# Designing a minibinder against a fungal FAD-binding domain

A lone tryptophan marks this site, on a strand of the FAD-binding PCMH-type domain of a putative D-arabinono-1,4-lactone oxidase from Neurospora crassa. Nearby, the target offers a second strand for backbone pairing and a helix with both nonpolar and charged side chains. The 64-residue binder meets them with a strand, two helices and adjoining loops.

Target sequence: FTSLPELYIQPESVSEIQKVVRLARHARRRVTTTGCGHSPSDITCTSSWLVNLDNFNKVISVDHLTGLVVVQAGIRLYQLSDELDRRGLALPSLGSINEQSIAGAISTGTHGSGIKHGLVGESITELKITLANGETLSCSPEDKPDLFRAALISLGALGIITEVTFKAVPA

Starting binder: MMRIYFPGGSSEELEELLLLAKNDPEVREFIKILMKSNIPYEYVKDPELKKLFNEIKEEVKKDQ

Predicted starting complex, target first:
Amino acid sequence: FTSLPELYIQPESVSEIQKVVRLARHARRRVTTTGCGHSPSDITCTSSWLVNLDNFNKVISVDHLTGLVVVQAGIRLYQLSDELDRRGLALPSLGSINEQSIAGAISTGTHGSGIKHGLVGESITELKITLANGETLSCSPEDKPDLFRAALISLGALGIITEVTFKAVPA
Amino acid sequence: MMRIYFPGGSSEELEELLLLAKNDPEVREFIKILMKSNIPYEYVKDPELKKLFNEIKEEVKKDQ
Repeated sequence: FTSLPELYIQPESVSEIQKVVRLARHARRRVTTTGCGHSPSDITCTSSWLVNLDNFNKVISVDHLTGLVVVQAGIRLYQLSDELDRRGLALPSLGSINEQSIAGAISTGTHGSGIKHGLVGESITELKITLANGETLSCSPEDKPDLFRAALISLGALGIITEVTFKAVPA
Repeated sequence: MMRIYFPGGSSEELEELLLLAKNDPEVREFIKILMKSNIPYEYVKDPELKKLFNEIKEEVKKDQ
């Protein structure tokens, strides 16, 4: 950390994420997540709450018939790759697997070279996002498509992505 | 349970949270989590808020 957030919070559930967001709004504090487009080194953000999703990191479901996988947003790509490999599946469009989370990979894919698909960008079929008011919504190209696109483009600005659904490929 | 650290916080930030906790049980519970998880704030300067801080501290002790 090159700057110190007011609070550094590691939630473990959607309920805890919702609580943090509601309290931050009540306290008029900005919430920033690690691994999104906002750097912890932003020295001018002295009153911010920083949310680190490292402990919000489970594989929720794997559907072998469809290849659809639901994960919590803090899961690291190497952990996810290992979990999928044990099930005969793999992340789509693998380049280098690194220590970033799936939420971080989404941010890199959407901001690195404009609107481009990264490691999981084209494969994402659904997101859940907790908004500033504490409400958690599901969105996809078929349901709330404007929210889905906005969540992919502006990670951290709209709220906290909590769950990601993507289509895995055969290993 | 979520983990909360207070690395860049100050007496002013803690007192602001305590003011909210006076009338908001959700903020009061949040402060209890803060007290259990990591760095206790050694100073609360305002006497009324110091009293509230101590009340919450005793509630945390009872819950242990």

Every structure and binding outcome here is predicted by computation, and none is measured. Each variant is built on the current lead, initially the starting binder, and compared with it.

## The paired strands

Binder Y5 makes a backbone hydrogen bond with target Y8 and rests against it. Relative to the current lead, Y5F is predicted to weaken the association. The variant has no reliable placement on the target, and the original contacts don't explain why the hydroxyl should matter.

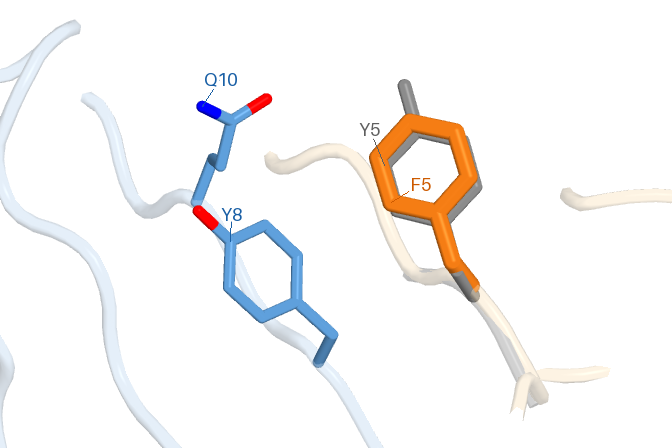
Y5F with target Y8 and Q10, showing the old side chain in gray, the new one in orange and target residues in blue. Each close-up shows one of several predicted models, with close polar atoms joined by dashes; only those that persist from model to model count as bonds in the text.

R3W/Y5L/G8K changes three binder residues whose backbones bond to target Q10, Y8 and P5, respectively. Of the two designs, the better predicted binder is the current lead, by a wide margin. No dependable complex emerges. The strand pairing may be disturbed, but the blame can't be assigned to one mutation.

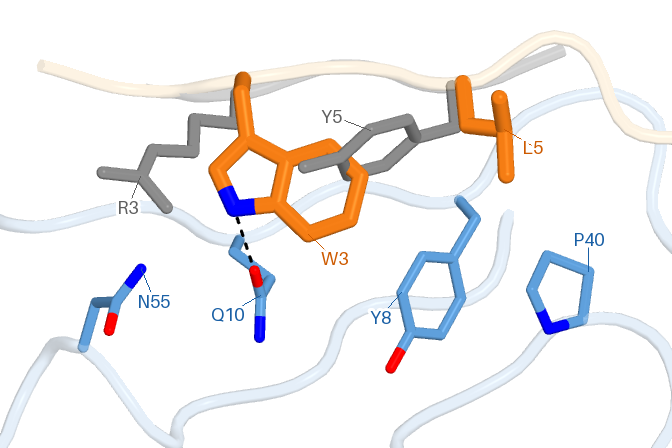
Y5L and R3W with target Y8, Q10, P40 and N55.

## The helices and flanking loops

G9K/L17F alters a loop glycine that brushes target P5 and E6, and a first-helix leucine that grazes target W49. If this pair is engineered in, the target is expected to find the binder a looser partner. Its position becomes uncertain, and crowding by either larger side chain is only a guess.

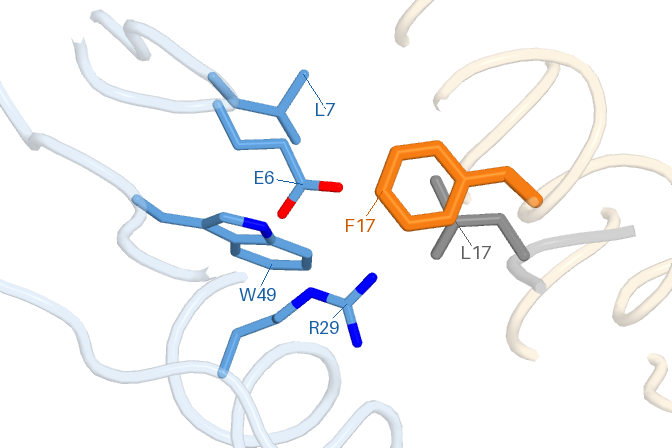
L17F with target E6, L7, R29 and W49.

F30V shrinks a second-helix residue that nestles against target L7, L23 and W49. Think of it as a large downgrade to predicted binding. No convincing bound arrangement remains. Valine is probably too short to span a nonpolar patch that the phenyl ring covers across two strands and a helix.

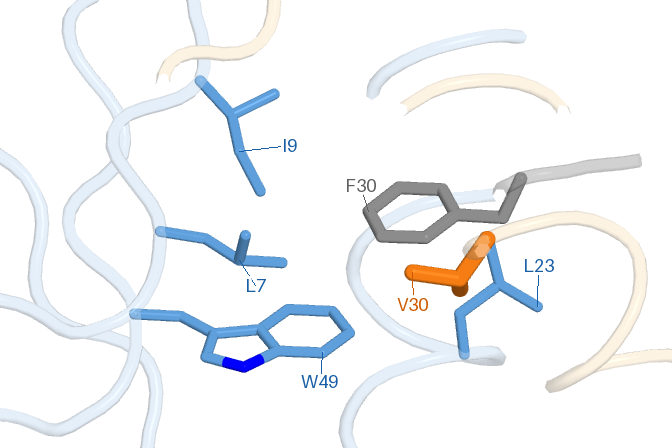
F30V with target L7, I9, L23 and W49.

M1S/E16A changes binder M1, which has a backbone hydrogen bond to target E12, and binder E16, which forms a salt bridge with target R29. Against the current lead, the prediction is weaker binding. The docking is unresolved. Alanine cannot keep the salt bridge, a plausible cost, although this pair doesn't isolate it.

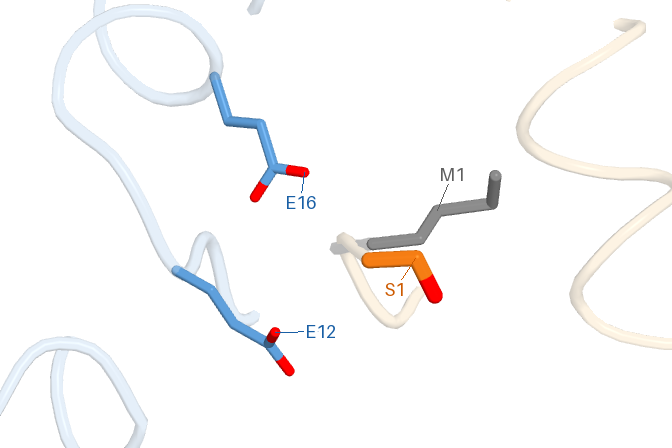
M1S with target E12 and E16.

Binder D24, in the loop between the helices, hydrogen-bonds to target H26. For the binder carrying D24H, the modelled association is strongly disfavored relative to the current lead. There are no trustworthy new contacts to inspect, but a compact carboxylate likely suits the target's histidine better than another imidazole does.

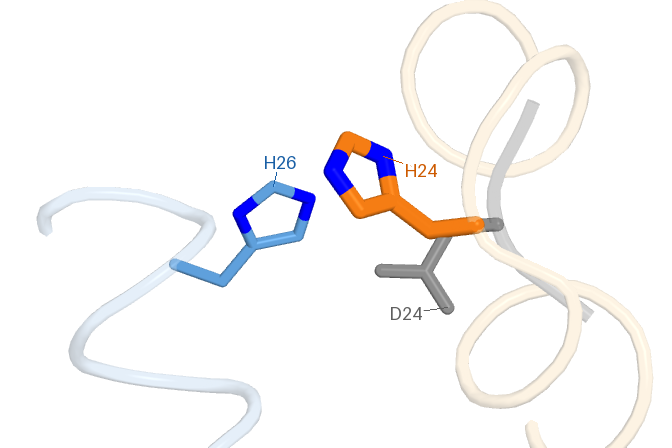
D24H, overlaid on the earlier design's pose, with target H26.

## The loops at either end of the binder's strand

G8L adds a side chain where the binder's backbone bonds to that of target P5. Relative to the current lead, it weakens the computed association. The binder finds no well-defined position, perhaps because a long side chain fits poorly in this loop.

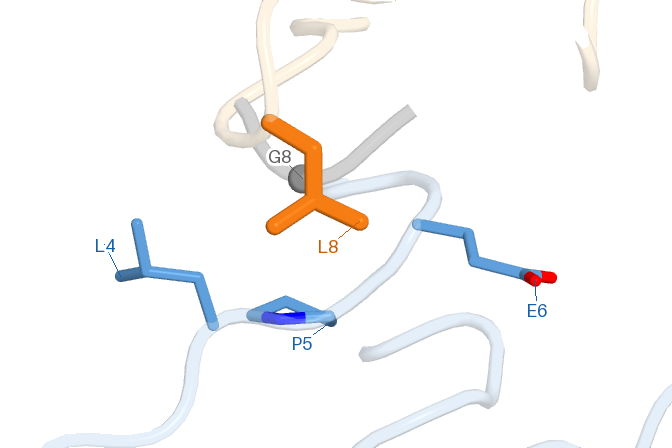
G8L with target L4, P5 and E6.

Next door, P7M replaces a proline that leans on target L4, P5 and Y8. Between this variant and the current lead, the better predicted binder is the variant, so P7M is carried forward.

M7 keeps the contacts with target P5 and Y8 and adds a backbone hydrogen bond with target E6, while binder G8 loses its bond to P5. Binder I4 now reaches target L7, and binder E13 gains hydrogen bonds to target R29 and S47. Unlike proline, methionine has an amide hydrogen and a freer backbone, which may help extend the strand pairing.

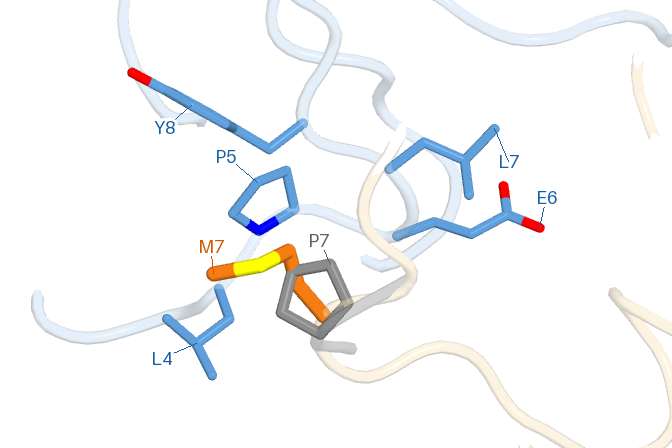
P7M with target L4, P5, E6, L7 and Y8.

M2W/F6H/G9Y changes binder M2, which lies against target P11, E16 and V20, along with F6, on target L7, and G9, skimming target E6. With these built in, the target is expected to find the binder a much looser partner. No reliable pose results. Added bulk at 2 or 9, or a polar ring beside the target's leucine, could each contribute.

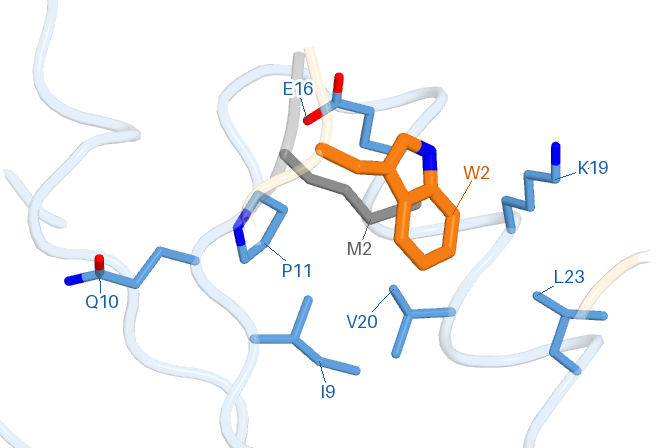
M2W with target I9, P11, E16, V20 and their neighbors.

M1S/E13I revisits the terminus bonded to target E12 and replaces a first-helix glutamate. That glutamate bonds to target R29 and S47 but also presses against the like-charged target E6. Think of this pair as a large upgrade to predicted binding, and as the new lead.

S1 keeps the backbone bond, and I13 settles against target E6 and W49. Binder M2 adds target I9, while M7 adds packing on target E6 and L7. Trading charge repulsion for nonpolar contact is the likeliest explanation, though E13I is never tested alone.

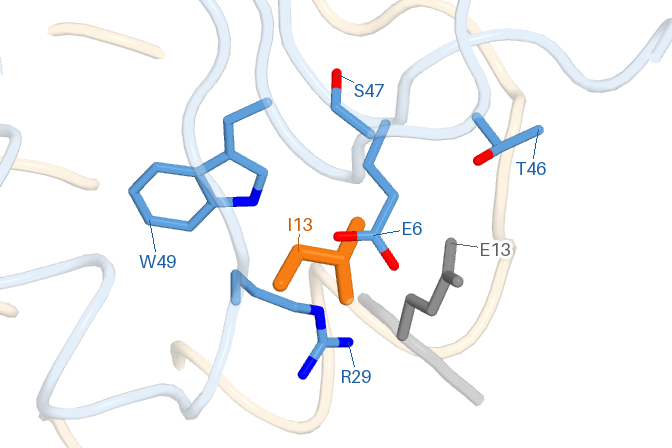
E13I with target E6, R29, T46, S47 and W49.

M7V/L20Q alters binder M7, now spread over target P5 through Y8, and L20, which sits on target H26 and A27. Versus the current lead, modelled binding is far weaker.

V7 retains the backbone bond but lies only against target L4 and Y8, and binder S10 loses its hold on target E6. Q20 touches and hydrogen-bonds to target H26 but gives up A27. Lost nonpolar coverage at either position may outweigh the new hydrogen bond.

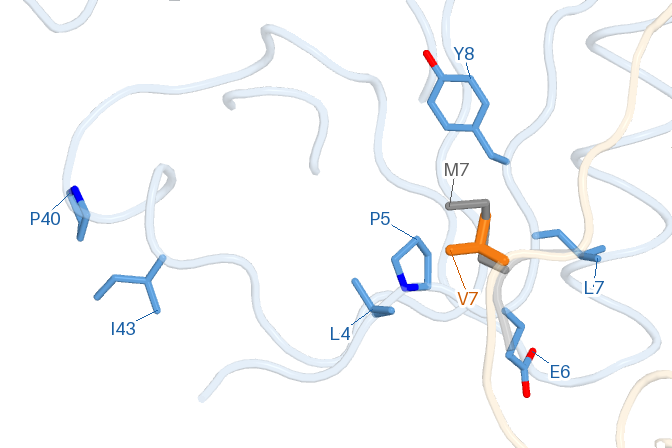
M7V with target L4 through Y8, P40 and I43.

Y5F/G8Q/I13Y changes the tyrosine paired with target Y8, a glycine lightly touching target P5 and E6, and the isoleucine on target E6 and W49. For this binder, predicted association is heavily disfavored relative to the current lead.

F5 preserves the tyrosine's contacts, Q8 reaches target L4, and Y13 trades target W49 for R29. Binder M7 loses its packing on target E6 and L7. A shifted loop and the lost tryptophan contact are both plausible costs.

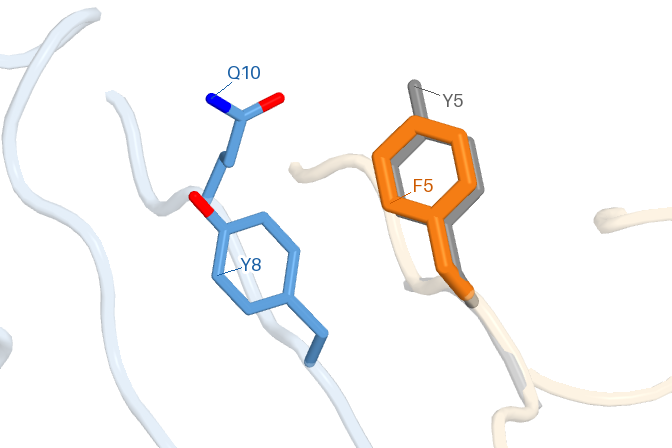
Y5F with target Y8 and Q10.

## The binder's second helix

V27A/Y41E trims a valine resting on target L23 and replaces a loop tyrosine that has no consistent target contact. Relative to the current lead, the pair strengthens the predicted association, and both mutations are kept.

A27 only grazes target L23, E41 makes no lasting contact, and binder L17 now sits against target W49. A smaller residue might let the helices settle differently, but the contacts don't establish which mutation helps.

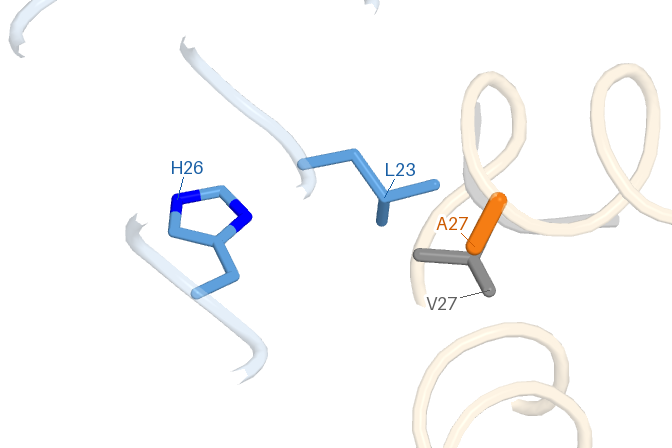
V27A with target L23 and H26.

E26D/L34Y changes binder E26, salt-bridged to target R22, and L34, which touches target L7. Of the variant and the current lead, the lead is expected to bind better.

D26 loses the bridge and merely brushes target K19 and L23, while Y34 has no stable partner. Binder F6 gains target L7, but I4 loses it, and I13 leaves target W49. Aspartate may be too short despite its matching charge, though the tyrosine could also be responsible.

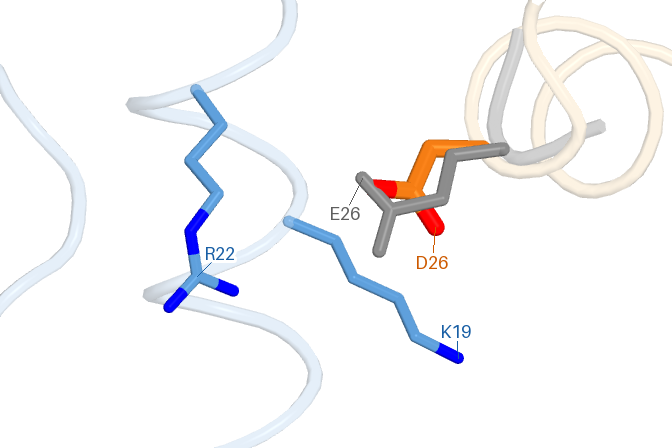
E26D with target K19 and R22.

## Side chains along the strand

M2Y/G9W puts aromatics at binder M2, lodged among target I9, P11, E16 and V20, and at G9, which skims target L4, P5 and E6. If both are introduced, the target is predicted to find the binder a far looser partner.

Y2 keeps methionine's partners, whereas W9 finds none. Binder I4, M7 and S10 lose packing on target L7, P5 and E6, respectively, suggesting that the added bulk displaces the strand and loop.

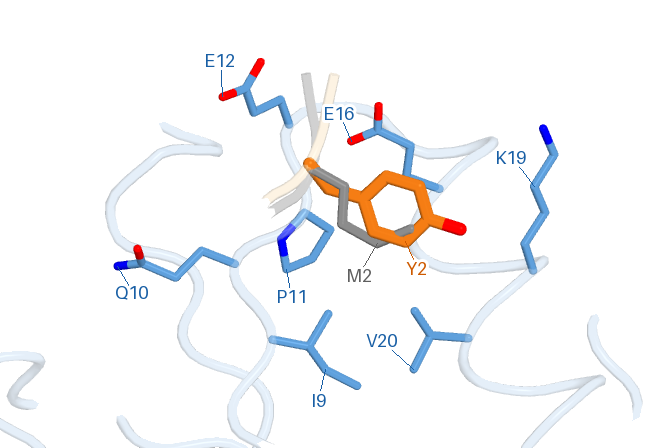
M2Y with target I9, P11, E16, V20 and nearby residues.

I4V/F6L/G8P changes binder I4, which lies on target L7 and I9, plus two residues with only glancing contacts: F6 at target E6 and L7, and G8 at target P5 and E6. Think of this set as an upgrade to computed binding, with all three carried forward.

V4 keeps only target I9, L6 remains peripheral, and P8 has no regular contact. Binder M7, F30 and L34 lose target Y8, W49 and L7, respectively, so the contacts don't explain the gain. Proline might stiffen the loop in a useful shape.

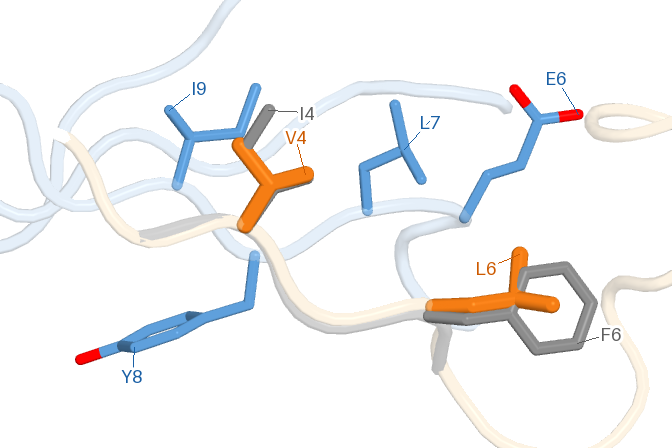
I4V and F6L with target E6, L7, Y8 and I9.

## The whole interface

The best design overall carries M1S/I4V/F6L/P7M/G8P/E13I/V27A/Y41E. It is predicted to bind far better than the starting binder, with a confidently modelled interface.

Final binder: SMRVYLMPGSSEILEELLLLAKNDPEAREFIKILMKSNIPEEYVKDPELKKLFNEIKEEVKKDQ

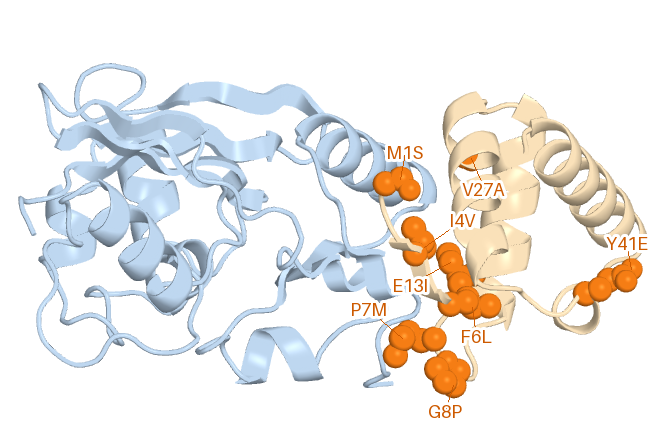
The final complex, with the target in pale blue, the binder in pale orange and side chains that differ from the start as orange spheres.

The predictions favor a binder that pairs its backbone with the target's: R3 with target Q10, Y5 with target Y8 and M7 with target E6. Tyrosine is preferred to phenylalanine at 5, and methionine to proline at 7.

Nonpolar binder side chains supply most of the packing. M2 sits by target I9 and V20, aliphatic I13 and L17 cover target W49, L20 meets target H26 and A27, and the large ring of F30 spans target L7, I9 and L23. Three binder acids complete the interface: E16 at target R29, D24 at target H26 and E26 at target R22.

Single mutations argue against valine at binder position 30, histidine at 24 and leucine at 8. With less certainty, the combined variants favor keeping position 9 small, preserving both salt-bridging glutamates, and avoiding a negative charge at 13 beside target E6.